Mutating a minibinder against a Nostocales calcium-binding protein

The starting design is an 87-residue minibinder that lays its third helix against a calcium-binding protein from Nostocales, with helix 2 and the connecting loop lending support.

Target sequence: MGWYYYLDDRLHFPFQAKWISRKRPEGRDVEVIEMSPEDDCLHDMFVEVRYQEGTVDDIFSARLSEINPIDVNEETAEAVADWHYWVAQGYEF

Starting binder: SEMEKKIKEMDKMLDIMEKILKAAGDKKLLKDLKKFRKDLEMLKKMMNEDARGPKAIMRVLSVTLKYLFKEVEKVYEKKYGKSLLNQ

Along binder helix 3, I57, V60, V63, T64 and Y67 cover the target's N-terminal stretch from M1 to D9, with I57 also reaching target W86. Binder R52, R59 and K66 form salt bridges with the target's acidic D82, E78 and D9, while M42, M46 and D50 meet its aromatic W86, Y91 and Y85.

Nothing here is measured: the structures are modelled, and every effect on binding is a computed judgment of the predicted interface. Each variant is built on and compared with the template, meaning the best design up to that point.

The first variant is L65I, at a helix 3 leucine that makes no consistent contact with the target. Predicted affinity is about the same, and the template stays. The isoleucine does not engage the target either. The salt bridge from binder K66 to target D9 disappears, apparently at little cost.

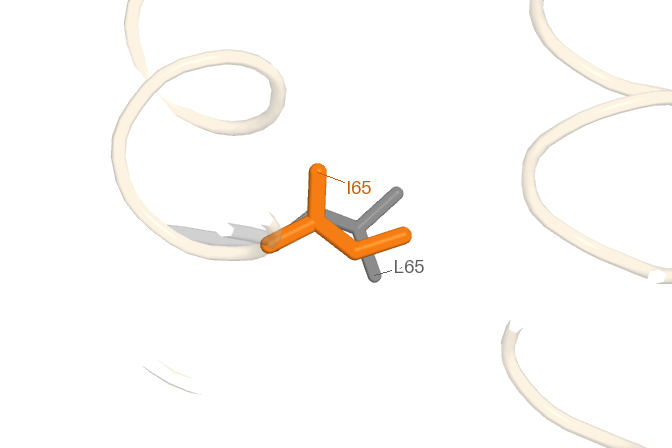
L65I, with the old side chain gray and the new one orange; target residues, blue in close-ups, are too distant to appear here. Dashes in these pictures mark polar contacts in a single prediction; the text follows the consensus of the predictions, so the two can differ.

I57N puts a polar amide in place of the helix 3 isoleucine that rests against target M1 and W86. This is a poorer predicted binder, and it cannot be placed on the target reliably. Methionine and tryptophan offer a largely greasy surface, so asparagine probably gives up water without finding good hydrogen-bond partners in return.

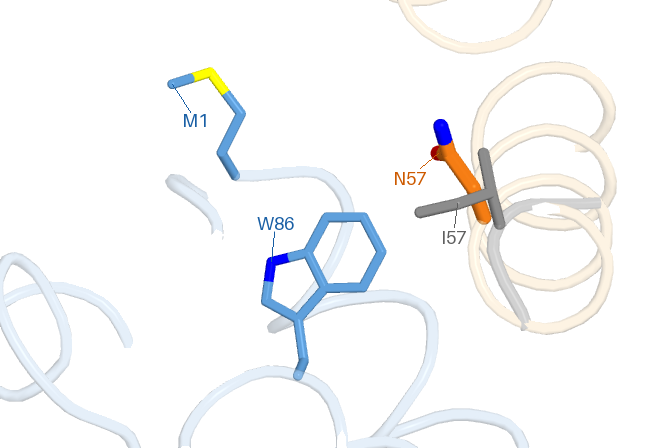
I57N beside target M1 and W86.

V60I adds a carbon to the helix 3 valine nestled among target M1, G2, W3 and Y6. The variant comes out behind in the prediction. With no dependable bound arrangement there are no new contacts to inspect, but a snug site with little spare room would explain the result.

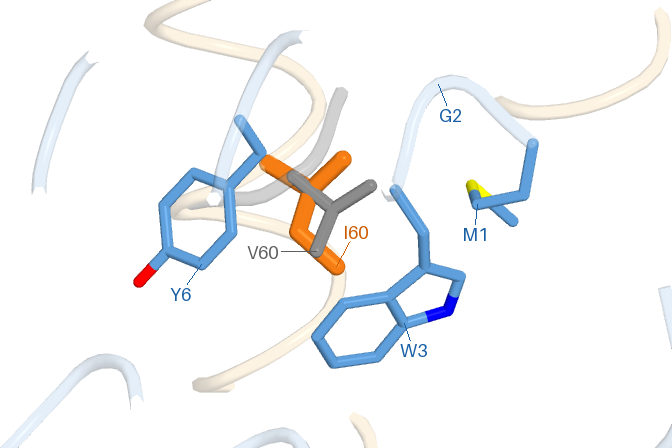
V60I with target M1, G2, W3 and Y6.

One turn along, V63Q replaces a valine that touches target Y6 and D9. Predicted affinity decreases, and the binder's placement becomes uncertain. A compact nonpolar side chain may suit the tyrosine ring better than a long, flexible, polar one.

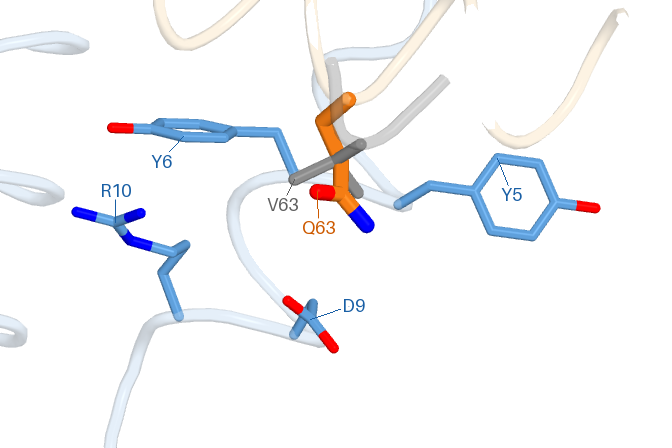
V63Q near target Y5, Y6, D9 and R10.

I57L swaps the isoleucine against target M1 and W86 for its isomer. It is predicted to improve binding and becomes the template. L57 keeps W86 but leaves M1, as binder M42 and V60 also do, while binder M42 gains target Y91 and M46 gains W86. Moving the side chain's branch point seems to settle the binder toward the aromatic patch, while preserving the hydrophobic character that asparagine lacks.

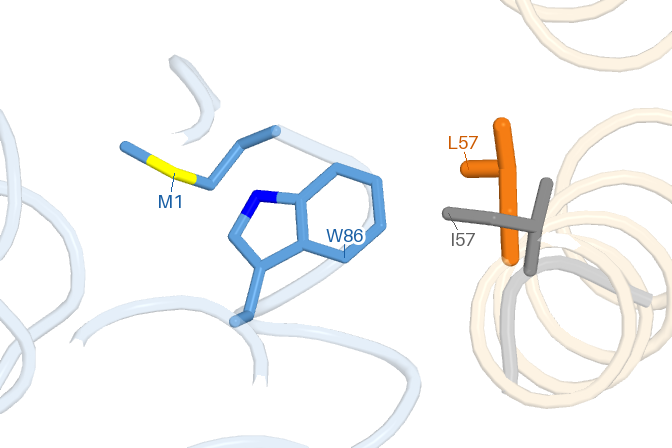
I57L alongside target M1 and W86.

K66R changes the helix 3 lysine that pairs with target D9 and lies near the similarly charged target R10. The prediction is essentially level, so lysine stays. Arginine makes the same salt bridge, and binder Y67 picks up a contact with target Y5. Either positive side chain appears adequate here.

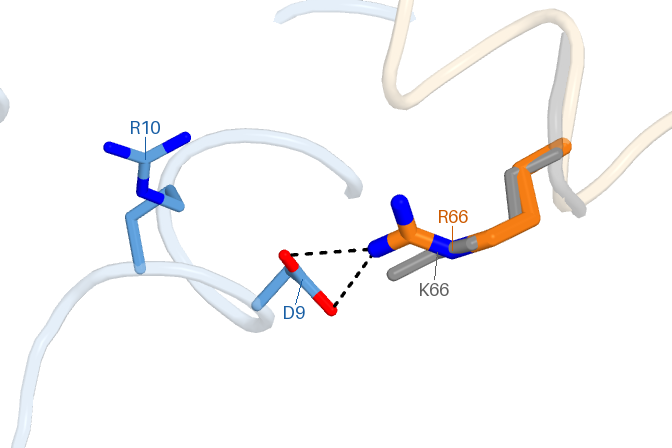
K66R with target D9 and R10.

A56V enlarges a helix 3 alanine whose only partner is target D82. The variant is a far better predicted binder, and the template now carries A56V+I57L. Valine still touches D82 but also reaches target W3 and W86. Its extra methyl groups probably fill a hollow between the tryptophans, burying nonpolar surface that alanine cannot reach.

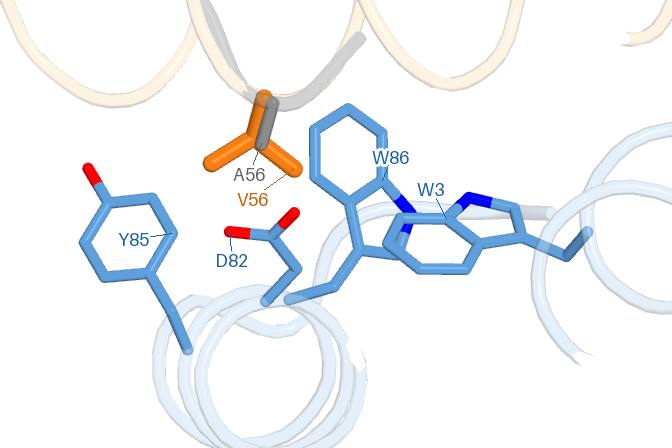
A56V among target W3, D82, Y85 and W86.

In helix 2, K35H replaces a lysine that leans on target M1 in the current template. Predicted affinity hardly moves, and the mutation is not kept. Histidine has no lasting contact with the target, which suggests that this touch on M1 contributes little.

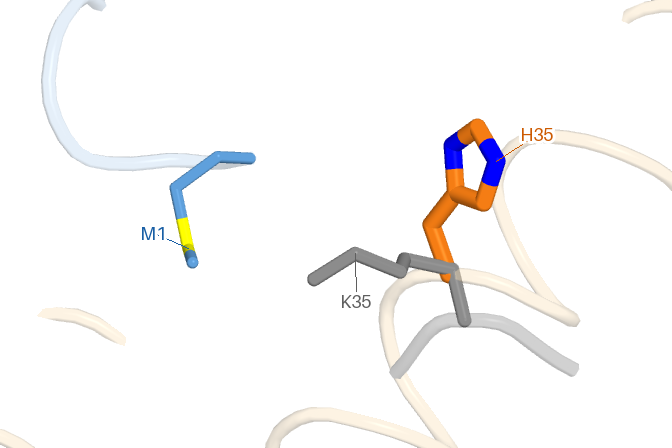
K35H next to target M1.

D50L puts leucine in the loop between helices 2 and 3, where aspartate hydrogen-bonds to target Y85. It comes out far behind in the prediction, with no trustworthy docked position. Leucine cannot accept a hydrogen bond from the tyrosine hydroxyl, which is the likely problem, although a change in loop shape could also contribute.

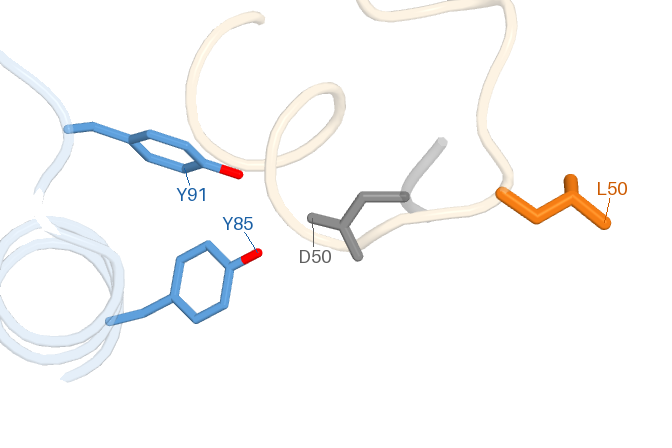
D50L near target Y85 and Y91.

V60I is now made on the A56V+I57L template, where the valine contacts target G2, W3 and Y6. The mutation is predicted to impair binding. Isoleucine keeps those partners and adds target M1, to which binder M42 and L57 also return. Meanwhile binder M42 loses target Y91, and T64 loses G2. The added bulk seems to shift the binder out of its better seating, so gaining contacts need not mean gaining fit.

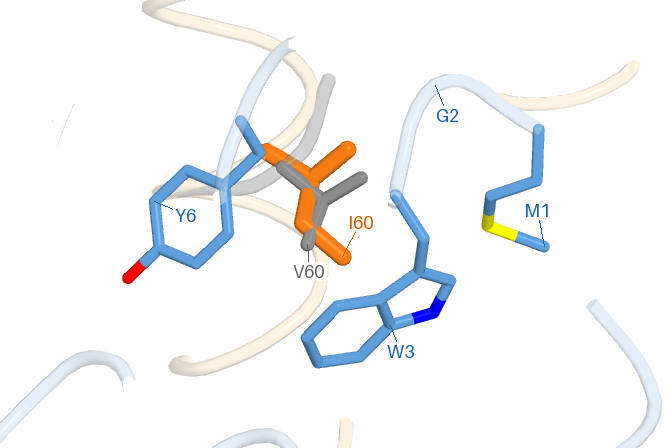
V60I on the A56V+I57L template, with target M1, G2, W3 and Y6.

V56L lengthens the binder valine lying against target W3, D82 and W86. Predicted affinity decreases. Leucine retains these neighbours and reaches target Y85, but binder R59 rearranges, gaining a hydrogen bond to target Y6 while losing its packing against E78 and approaching the positive R10. Leucine probably overfills a space that alanine underfills.

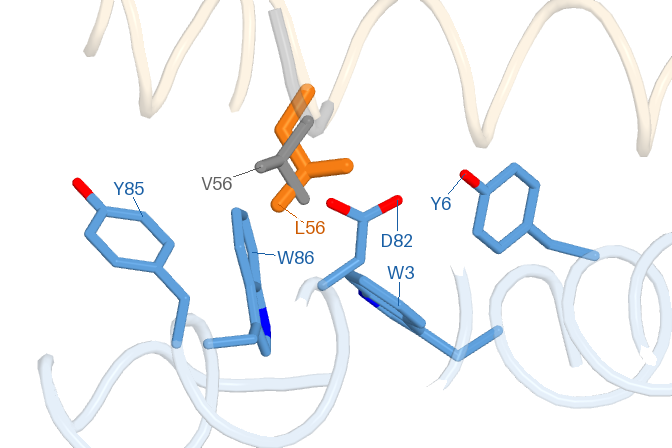
V56L surrounded by target W3, Y6, D82, Y85 and W86.

V63Y introduces an aromatic ring where the helix 3 valine meets target Y6 and D9. The result is a poorer predicted binder. Tyrosine keeps both contacts and hydrogen-bonds to target R10, but binder R59 also ends up near R10. Repulsion or crowding may outweigh the new bond. Taken with V63Q, this points to a preference for something small and nonpolar.

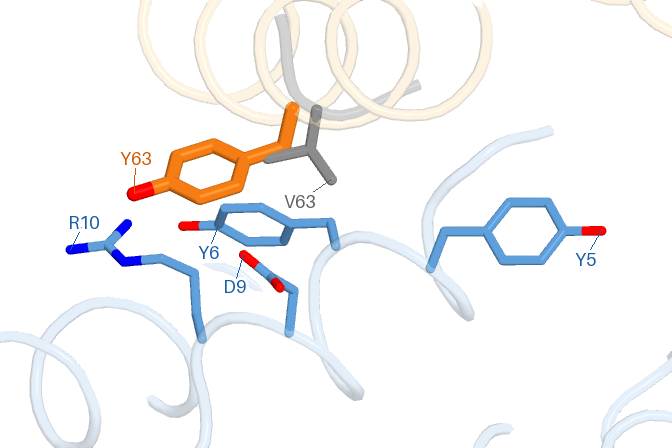
V63Y beside target Y5, Y6, D9 and R10.

D50R reverses the charge of the loop aspartate that bonds to target Y85. Predicted affinity decreases sharply. Arginine hydrogen-bonds to target Q89 instead, and new contacts from binder D39 to target M1 and from binder T64 to the G2 backbone do not compensate. Like leucine, the arginine side chain cannot serve as an acceptor for Y85, which plausibly explains both losses.

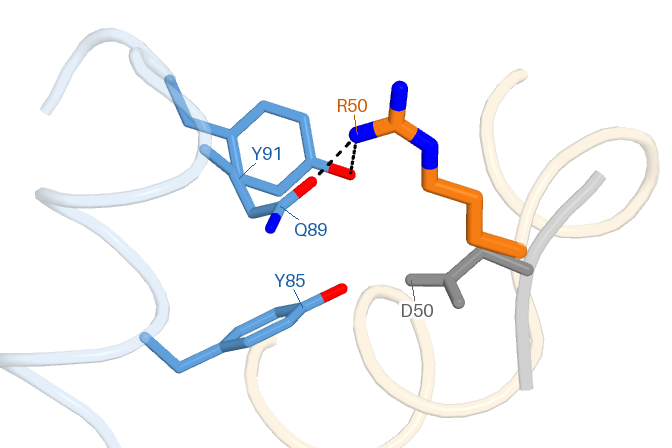
D50R with target Y85, Q89 and Y91.

T64L exchanges the helix 3 threonine over target G2 for a larger, nonpolar residue. It comes out about even in the prediction, leaving the template unchanged. Leucine still covers G2, while binder D39 gains target M1 and binder M42 loses Y91. The threonine hydroxyl therefore looks dispensable.

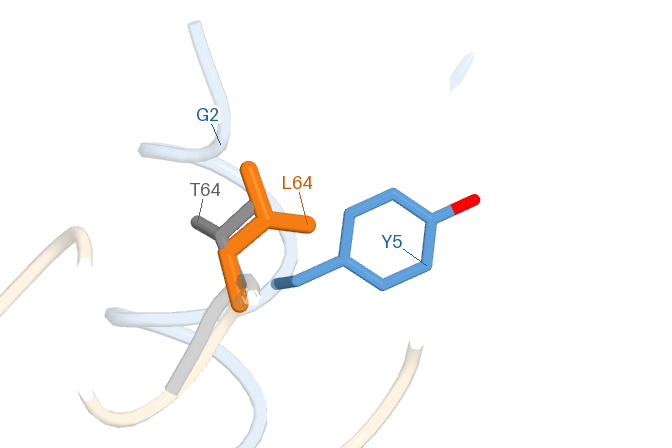
T64L near target G2 and Y5.

V56K places a positive charge where the binder valine touches target W3, D82 and W86. This is predicted to impair binding severely, and no convincing complex emerges. Although D82 might look like a salt-bridge partner, lysine would probably have to bury a long, charged side chain between tryptophans, where even leucine seems too large.

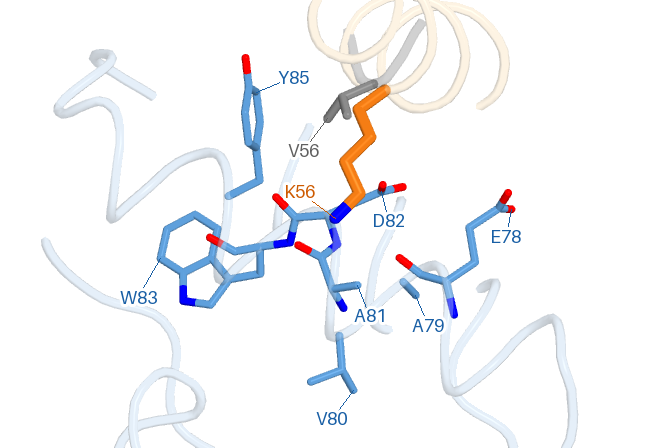
V56K laid onto the template's pose, with target residues including E78, D82, W83 and Y85.

D50E lengthens the loop aspartate, the partner of target Y85, by a methylene group. Predicted binding is about unchanged, and aspartate is retained. Glutamate hydrogen-bonds to both target Y85 and Y91. Set against leucine and arginine, it suggests that the carboxylate matters more than its exact reach.

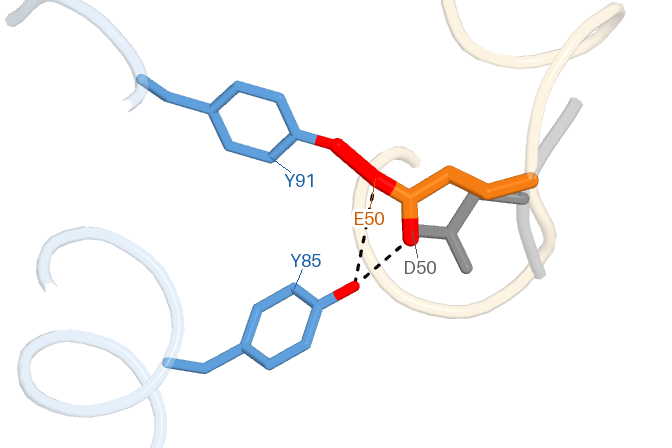
D50E beside target Y85 and Y91.

V60S puts a small hydroxyl side chain in place of the valine against target G2, W3 and Y6. The variant is a much poorer predicted binder. Serine still touches W3 and Y6 but loses G2, and binder V56 parts from target W86, although T64 gains a hydrogen bond to the G2 backbone. Serine is likely too small and polar for a site where isoleucine appears too bulky.

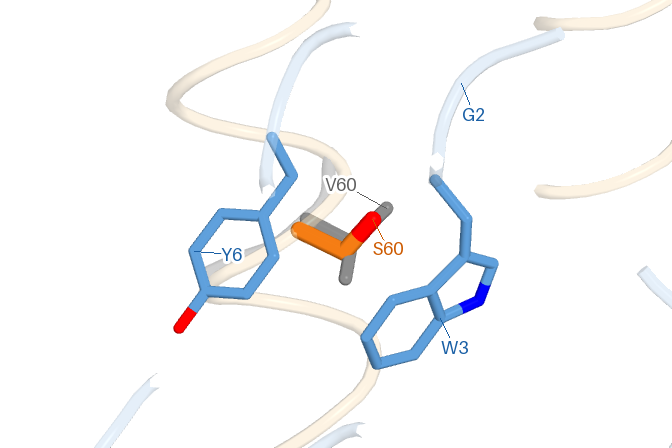
V60S with target G2, W3 and Y6.

L33V shortens a helix 2 leucine that has no regular contact with the target. It comes out ahead in the prediction and joins the template. Valine does not engage the target either, so the contacts do not explain the gain. An effect on packing within the binder is possible.

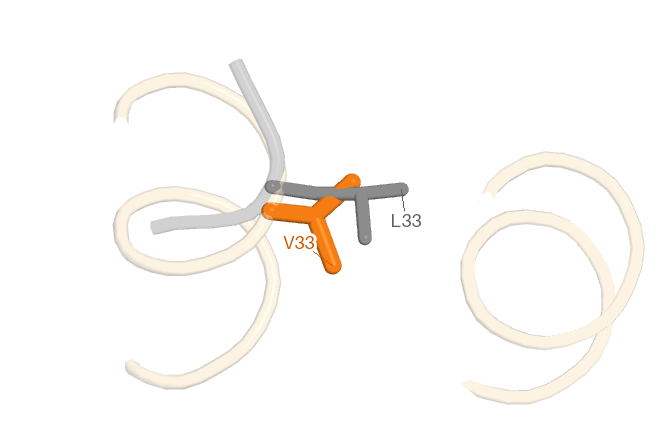
L33V, with no target residue near enough to be drawn.

The best design overall is L33V+A56V+I57L, a far better predicted binder than the start, with a confidently modelled interface.

Final binder: SEMEKKIKEMDKMLDIMEKILKAAGDKKLLKDVKKFRKDLEMLKKMMNEDARGPKVLMRVLSVTLKYLFKEVEKVYEKKYGKSLLNQ

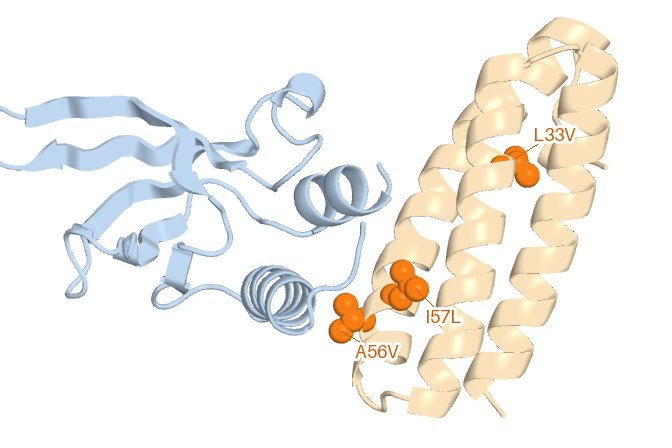
The final complex, with the target pale blue, the binder pale orange and the side chains of L33V+A56V+I57L as orange spheres.

For this target, the predictions favor a closely fitted hydrophobic strip on binder helix 3, facing target W3, Y6 and W86. Of the residues tried, valine does best at binder positions 56, 60 and 63, and leucine at 57. Binder M42 and M46 extend that surface over target W86 and Y91, though neither is mutated here. Away from the interface, valine is favored over leucine at 33.

Around that core, the predictions favor a carboxylate at binder position 50, either aspartate or glutamate, to accept a hydrogen bond from target Y85. The final model also pairs binder R59 with target E78 and D82, and binder K66 with D9. The importance of R59 is untested, and the K66 bridge can lapse without a clear penalty. Binder positions 35, 64, 65 and 66 tolerate the substitutions tried.

What the predictions disfavor is polar or charged side chains in the hydrophobic strip, the larger replacements for valine at 56, 60 and 63, the smaller alanine at 56, and loss of the acid at 50. Several bulkier variants add contacts yet lower predicted affinity, so matching each side chain to the available space looks more useful than reaching as many target residues as possible.